# A nanobody against an Xcc1710-like domain

The starting design was a 122-residue nanobody (VHH) directed at an Xcc1710-like domain-containing protein from Aestuariivirga. All structures and effects below came from computational prediction, and real binding may differ.

Target sequence: MSHRGPILALPSGIYAWNIDPLALAPADFSMVITEKAEIDLFLIGMGPEMARPPKPVRAALEAAGIMYDPMATGHAVSTYNLLLEEKRRVAAALIAVDFAA

Starting nanobody: QVQLQESGGGSVQAGGSLTLSCAASGYTSSIFMMGWFRQAPGKENEGVAAILAFIDLRTYADSVKGRFTISRDNAKDTVYLRMNSLKPEDTAIYYCASKSTPGRNFEGYDYWGQGTQVTVSS

Structure prediction before any mutation:
Amino acid sequence: MSHRGPILALPSGIYAWNIDPLALAPADFSMVITEKAEIDLFLIGMGPEMARPPKPVRAALEAAGIMYDPMATGHAVSTYNLLLEEKRRVAAALIAVDFAA
Amino acid sequence: QVQLQESGGGSVQAGGSLTLSCAASGYTSSIFMMGWFRQAPGKENEGVAAILAFIDLRTYADSVKGRFTISRDNAKDTVYLRMNSLKPEDTAIYYCASKSTPGRNFEGYDYWGQGTQVTVSS
């Protein structure tokens, strides 16, 4: 294993993200929106390859004023780590990173 | 049951570097995160850095960002804390810890090592 399910990495902590990766919805991002004041950039790891979040999700994030950047999950992890070491206020939502350890 | 064993502590002059290791054994498949804490004399235990057990996602206390790097060996249930640009205020007993559940930063750690002393002289 290398993946125990989707993850939210927020300023407050790192949480299990209980979502259906095939049916992402605006409500799935409520924890991110709650902490938006502490987040300068929100990275979204969409899986093995880059993909765009569904339109309702994009609209909800834009309406909340969250700067977000979807990408492949591995890239999101490395970008998150880099920005965190540069003392940037970054959050990440990550799906389907690995299938085996 | 998870057992944790730290190593790599010692004395170093300010500006120097040390790398700590923490080997996990037992029911390591239950581990969600592994991390490092430290306790200086007369102070409370504080979180330093942590990393997820199954993906290379890291977190750091503000006081060590940019100086310390946590990493893991995918094959060995081992985490490392590389400490650069050490300061006298980094002097403490450093503990490895693990937790099996997600949650708030540096809370809810279930298993703890015995600690390893790091002393930074000016």
């Amino acid at each position: 294993m290398s993946h125990r399910g989707p993850i939210l990495a927020l300023p407050s902590g790192i949480y299990a993200w209980n979502i259906d990766p095939l049916a992402l919805a605006p409500a799935d991002f409520s924890m991110v929106i709650t902490e938006k004041a502490e987040i300068d950039l929100f990275l979204i790891g969409m899986g093995p390859e880059m993909a765009r979040p569904p339109k309702p999700v994009r609209a909800a994030l834009e309406a909340a004023g969250i700067m977000y950047d979807p990408m492949a999950t591995g890239h999101a992890v490395s970008t998150y780590n880099l920005l965190l070491e540069e003392k940037r206020r970054v959050a990440a939502a990550l799906i389907a990173v690995d299938f085996a350890a | 049951q998870v057992q944790l064993q730290e190593s790599g502590g010692g004395s170093v002059q300010a500006g120097g570097s040390l790398t700590l290791s923490c080997a996990a054994s037992g029911y390591t498949s239950s581990i969600f995160m592994m991390g490092w804490f430290r306790q200086a004399p007369g102070k409370e235990n504080e979180g330093v850095a942590a990393i997820l057990a199954f993906i290379d996602l890291r977190t750091y206390a503000d006081s060590v960002k940019g100086r310390f790097t946590i990493s893991r060996d995918n094959a060995k249930d081992t985490v490392y804390l590389r400490m650069n640009s050490l300061k006298p205020e980094d002097t403490a007993i450093y503990y490895c810890a693990s937790k099996s559940t997600p949650g708030r930063n540096f809370e809810g750690y279930d298993y703890w090592g015995q600690g390893t002393q790091v002393t930074v002289s000016s």

Numbering runs sequentially along each chain, without an antibody scheme. The nanobody's CDR1 and CDR2 met around Ile14, on a target strand, and reached the target's N-terminus. CDR2 and nearby framework also covered the target helix bearing Tyr80, Asn81 and Glu85, while CDR3 followed target residues Pro11 to Ala16. Each candidate carried mutations in the nanobody and was compared with the reference, the best design up to that point.

## Around target Ile14 and the N-terminus

Met33→Trp in CDR1 was strongly disfavored by the calculation. Methionine had rested against target Ile14, and the mutant could not be placed reliably. A rigid indole may be too bulky for a space that suited a flexible chain.

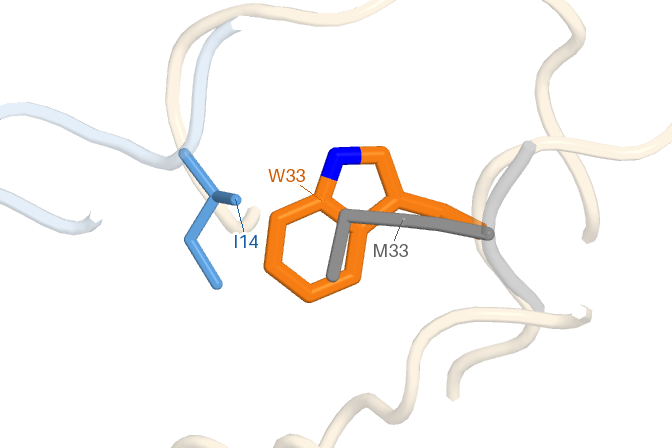
Met33→Trp beside target Ile14, with the old side chain in gray, the new one in orange and target residues in blue. The close-ups each come from a single predicted structure, whose polar contacts are dashed; the text counts only contacts that most of the models share.

With Asp56→Asn and Leu57→His in CDR2, the candidate was expected to be a much weaker binder. Asp56 had hydrogen-bonded through its backbone to target Asn81, and Leu57 had lain against target Tyr80 and Leu94. No dependable complex emerged, possibly because histidine brought polarity into a hydrophobic patch.

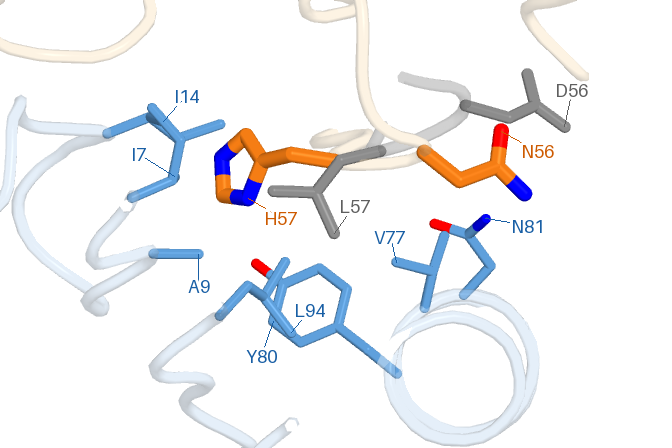
Asp56→Asn and Leu57→His, overlaid on the earlier pose, near target Tyr80, Asn81 and Leu94.

The calculation heavily disfavored Phe54→Thr with Gly103→Tyr. Phe54 had covered target His3 and Arg4, and Gly103 had paired backbone to backbone with target Ile14. Losing the ring or crowding that pairing could explain why the binding mode became uncertain.

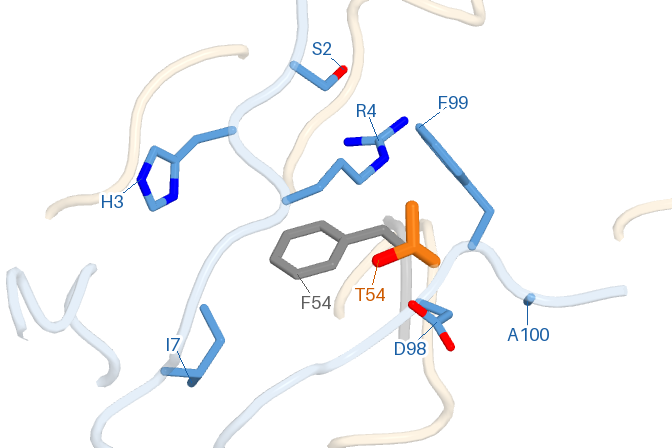
Phe54→Thr near target His3, Arg4 and Ile7.

Ile31→Leu left predicted binding about the same, and the reference was retained. Isoleucine had only grazed target Arg4, and leucine made no lasting contact, so this CDR1 side chain seemed to contribute little. Framework Lys65 also lost touch with target Lys87.

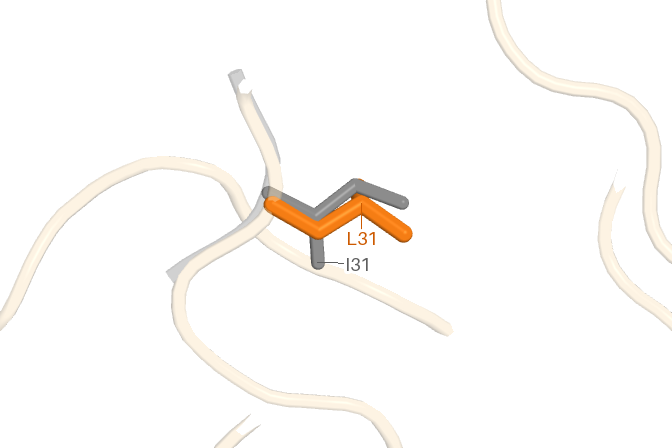
Ile31→Leu, with no target residue near enough to be drawn.

Leu52→Ile in CDR2 was expected to give a stronger binder and became the reference. Both isomers packed against target Ile14, while Leu57 lost its contact with target Leu94 and Lys65 its contact with target Lys87. Isoleucine's β-branched shape may fit better, but the contacts did not explain the gain.

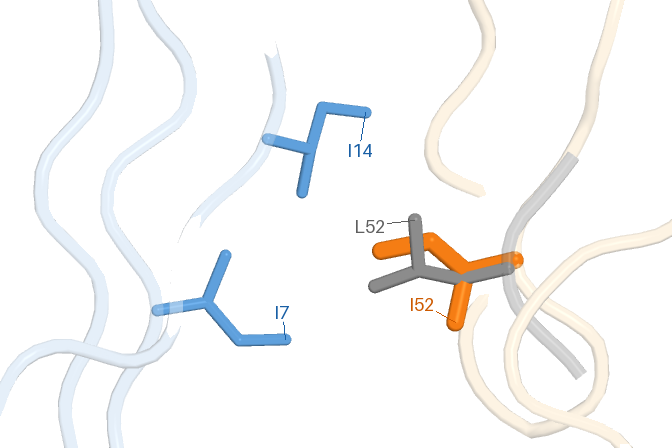
Leu52→Ile beside target Ile7 and Ile14.

## The helix face at target Asn81

Asp56→Val with Arg58→Lys was favored by the calculation, and both joined Ile52 in the new reference. Both positions kept their backbone hydrogen bonds to target Asn81, and lysine preserved the packing there and the salt bridge to target Glu85. Elsewhere, Tyr60 gained a hydrogen bond to target Glu85, Ser29 paired with the backbone of target Ser2, and Leu57 regained target Leu94. The loop may have settled more closely, though neither mutation could be credited alone.

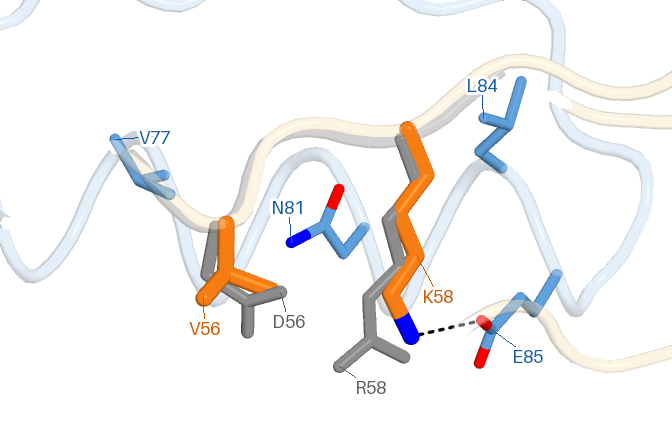
Asp56→Val and Arg58→Lys near target Val77, Asn81, Leu84 and Glu85.

Phe32→Gln with Lys58→Leu was expected to make a far weaker binder, and its position on the target was unresolved. Phe32 had touched target His3 and Ile14. Glutamine offered less hydrophobic surface there, and leucine could not replace the salt bridge to target Glu85; either loss might have mattered.

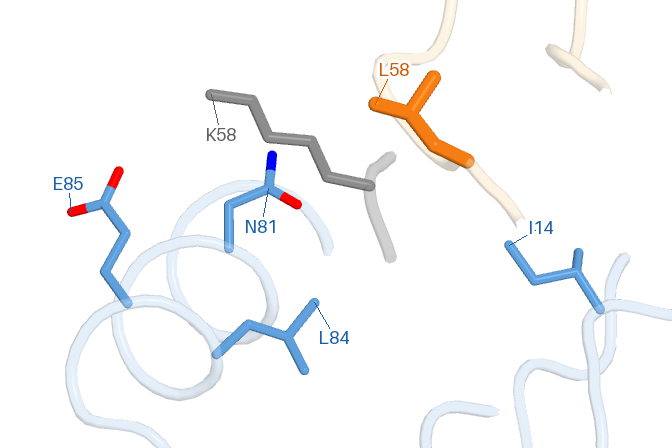
Lys58→Leu near target Asn81, Leu84 and Glu85.

## CDR3 and its neighboring loops

Phe54→Ser with Asn105→Pro was sharply disfavored and yielded no trustworthy complex. In this reference Phe54 spanned target His3, Arg4, Ile7 and Val97, while Asn105 hydrogen-bonded to the backbone of target Pro11 and Ser12. Serine could not cover the same area, and proline has neither a side-chain amide nor a backbone NH.

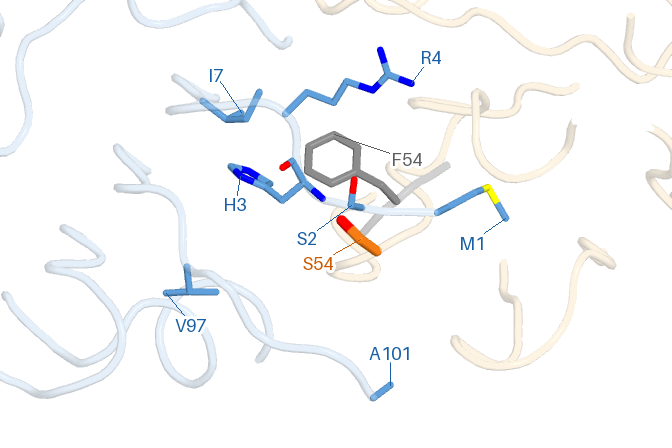
Phe54→Ser among target His3, Arg4, Ile7 and Val97.

On its own, Pro102→Ile produced what was expected to be a much weaker binder. Proline had nestled against target His3, Tyr15 and Ala16, whereas the mutant found no convincing placement. Hydrophobicity was apparently not enough, and the ring may also have shaped CDR3.

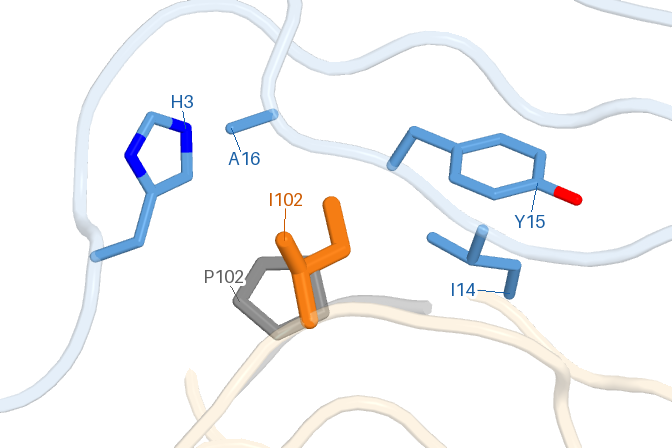
Pro102→Ile, overlaid on the earlier pose, near target His3, Tyr15 and Ala16.

The calculation also strongly disfavored Ser29→Gly with Pro102→Gly. Gly29 kept the pairing with target Ser2 and added a backbone hydrogen bond, but Gly102 merely brushed the strand. The interface shifted, with Phe32 trading target Ile14 for Ile7 and Leu57 leaving target Val77. Lost proline packing and greater loop flexibility were plausible causes.

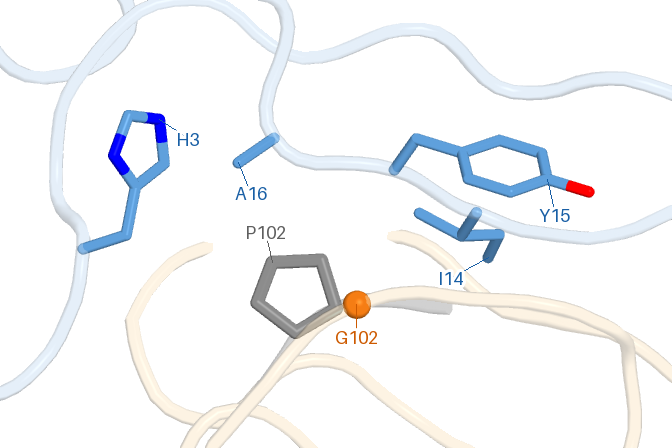
Pro102→Gly near target His3, Ile14, Tyr15 and Ala16.

Val56→Met with Arg104→Gly was expected to be a far weaker binder. Met56 retained the backbone bond to target Asn81, and position 104 touched the target only lightly before and after. However, Ser29 lost its pairing with target Ser2, Ile55 left target Ala100, and Asn105 lost its bond to target Pro11, suggesting an indirect effect on loop shape.

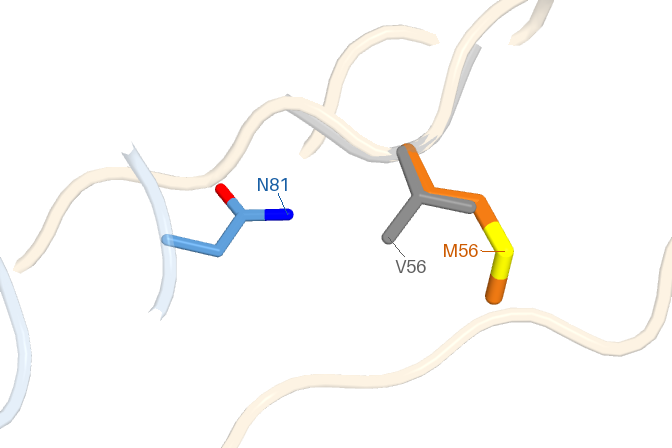
Val56→Met beside target Asn81.

Asn105→Glu alone was heavily disfavored, leaving the binding mode undefined. Asparagine had fitted against target Ser12 and Gly13 and bonded to the backbone of target Pro11. Glutamate is longer and charged, and its side chain cannot donate a hydrogen bond to a carbonyl, which probably suited this loop poorly.

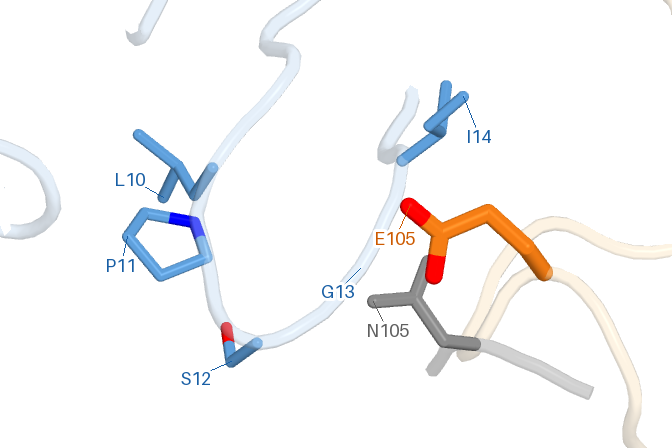
Asn105→Glu beside target Pro11, Ser12 and Gly13.

## The hydrophobic patch under CDR2

Leu57→Phe was expected to make a much weaker binder. Leucine had sat among target Ile14, Val77, Tyr80 and Leu94, and no reliable arrangement was found with phenylalanine. The pocket seemed too tight for an aromatic ring.

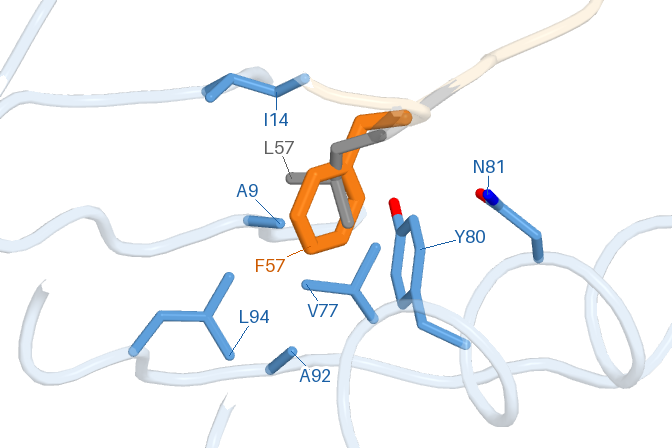
Leu57→Phe among target Ile14, Val77, Tyr80 and Leu94.

Leu57→Ile with Arg104→His was likewise strongly disfavored. Isoleucine stayed in the pocket but no longer reached target Ile14, while histidine remained as peripheral as arginine. Phe54 also lost target Ile7, and Ile55 lost target Ala100. Leucine's exact shape may matter, although the CDR3 mutation could have contributed.

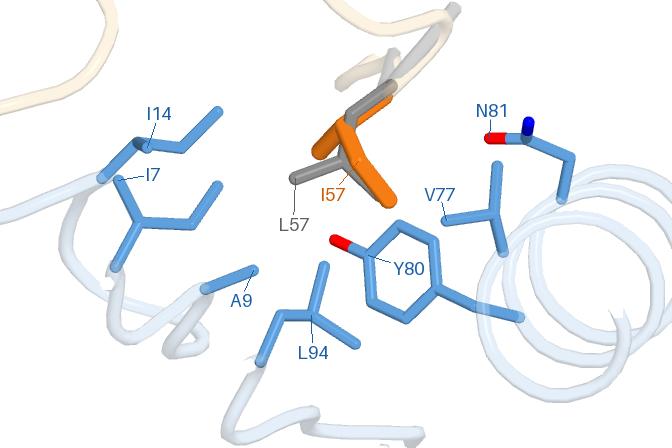
Leu57→Ile near target Ile14, Val77, Tyr80 and Leu94.

Combining Phe54→Ser with Lys58→Arg gave a candidate expected to be a far weaker binder, with no credible placement. Arginine had made the same contacts as lysine with target Asn81 and Glu85 in earlier designs. Suspicion therefore fell on removing the ring that covered the target's N-terminus.

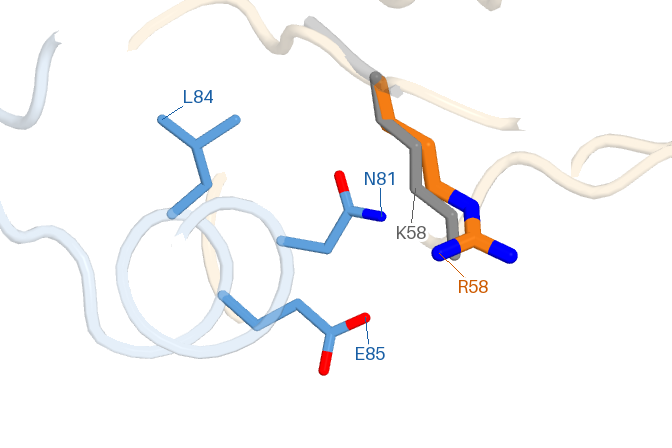
Lys58→Arg near target Asn81, Leu84 and Glu85.

The calculation sharply disfavored Ile55→Leu with Asn105→Gly, and their complex remained uncertain. Ile55 had leaned on target Ala100. Leucine preserved its hydrophobic character, whereas glycine removed the side chain fitted against the target's Pro11–Gly13 segment, arguably the greater disruption.

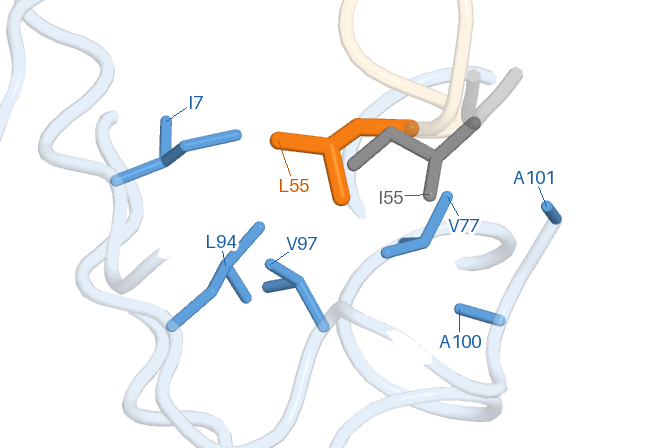
Ile55→Leu, overlaid on the earlier pose, near target Val77, Val97 and Ala100.

Ile31→Leu with Leu57→Arg was expected to be a much weaker binder and could not be positioned with confidence. Ile31 now bonded to target Ser2 through its backbone, and leucine had been tolerated there before. A long, charged arginine in the hydrophobic pocket was the likelier cause.

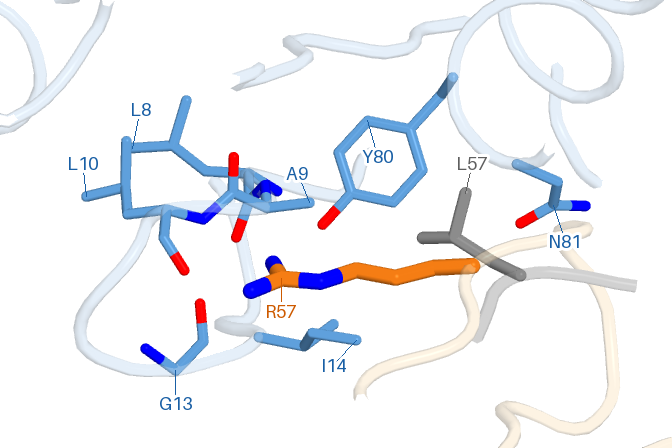
Leu57→Arg, overlaid on the earlier pose, near target Ala9, Ile14, Tyr80 and Asn81.

## CDR3 beside the target's N-terminus

Ser100→Asn was disfavored by the calculation, though less severely. Both residues made only glancing contact with target Ser2, so the contacts offered no explanation.

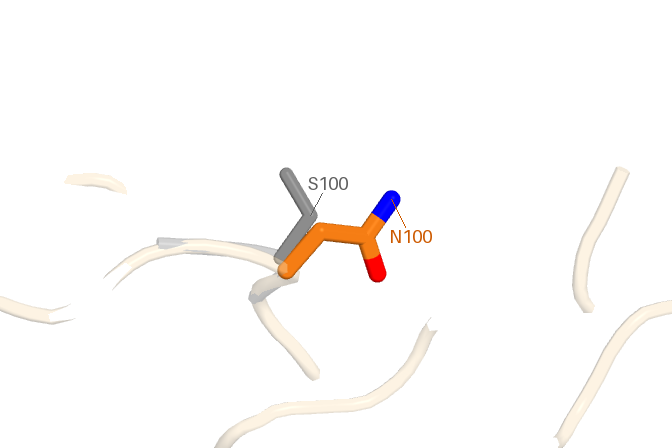
Ser100→Asn, with no target residue close enough to be shown.

Ile55→Ser with Pro102→Tyr was expected to give a far weaker binder, again without a settled binding mode. Serine removed hydrophobic surface facing target Ala100, and tyrosine put a large side chain where proline had fitted against target His3, Tyr15 and Ala16. Either could have been responsible.

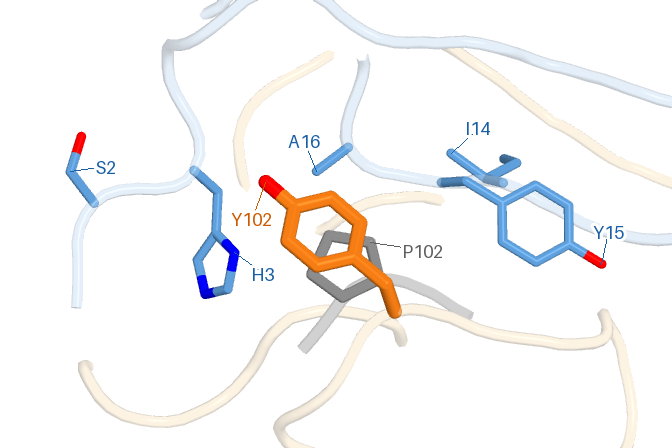
Pro102→Tyr near target His3, Ile14, Tyr15 and Ala16.

## What the target asks of a binder

The best design carried Leu52→Ile, Asp56→Val and Arg58→Lys. It was expected to be a much stronger binder than the starting nanobody, and its interface was predicted with confidence.

Final nanobody: QVQLQESGGGSVQAGGSLTLSCAASGYTSSIFMMGWFRQAPGKENEGVAAIIAFIVLKTYADSVKGRFTISRDNAKDTVYLRMNSLKPEDTAIYYCASKSTPGRNFEGYDYWGQGTQVTVSS

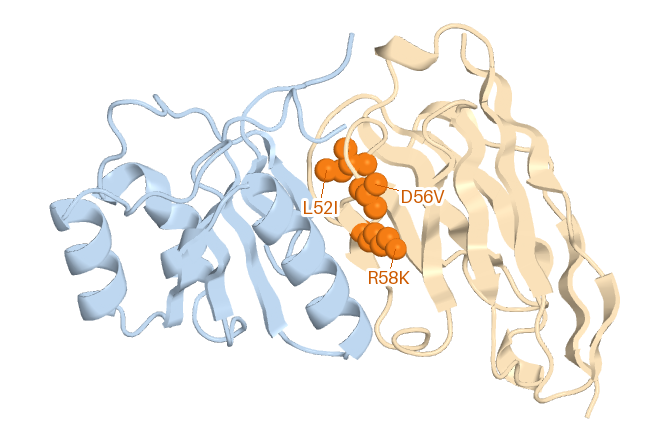
The final complex, with the target in pale blue, the nanobody in pale orange and the mutated side chains as orange spheres.

The predictions favored closely fitted hydrophobic side chains around target Ile14: the nanobody's Phe32, Met33 and Ile52, with Leu57 reaching into the pocket by target Tyr80 and Leu94. Phe54 covered the target's N-terminal stretch, and every candidate lacking it fared poorly, though each had another mutation too.

Along the target helix, the favored design paired Val56 with Lys58, holding Asn81 through backbone hydrogen bonds and Glu85 through a salt bridge supported by Tyr60. In CDR3, the predictions favored compact Pro102, Gly103 paired with the target strand, and a short, neutral amide at Asn105.

The clearest things to avoid were bulky rings at nanobody positions 33 and 57, an acid at 105 and isoleucine in place of Pro102. Paired mutations also cautioned against polar residues at 57 and other replacements at 102 and 105. Even the lightly touching Ser100 was better left unchanged in the predictions.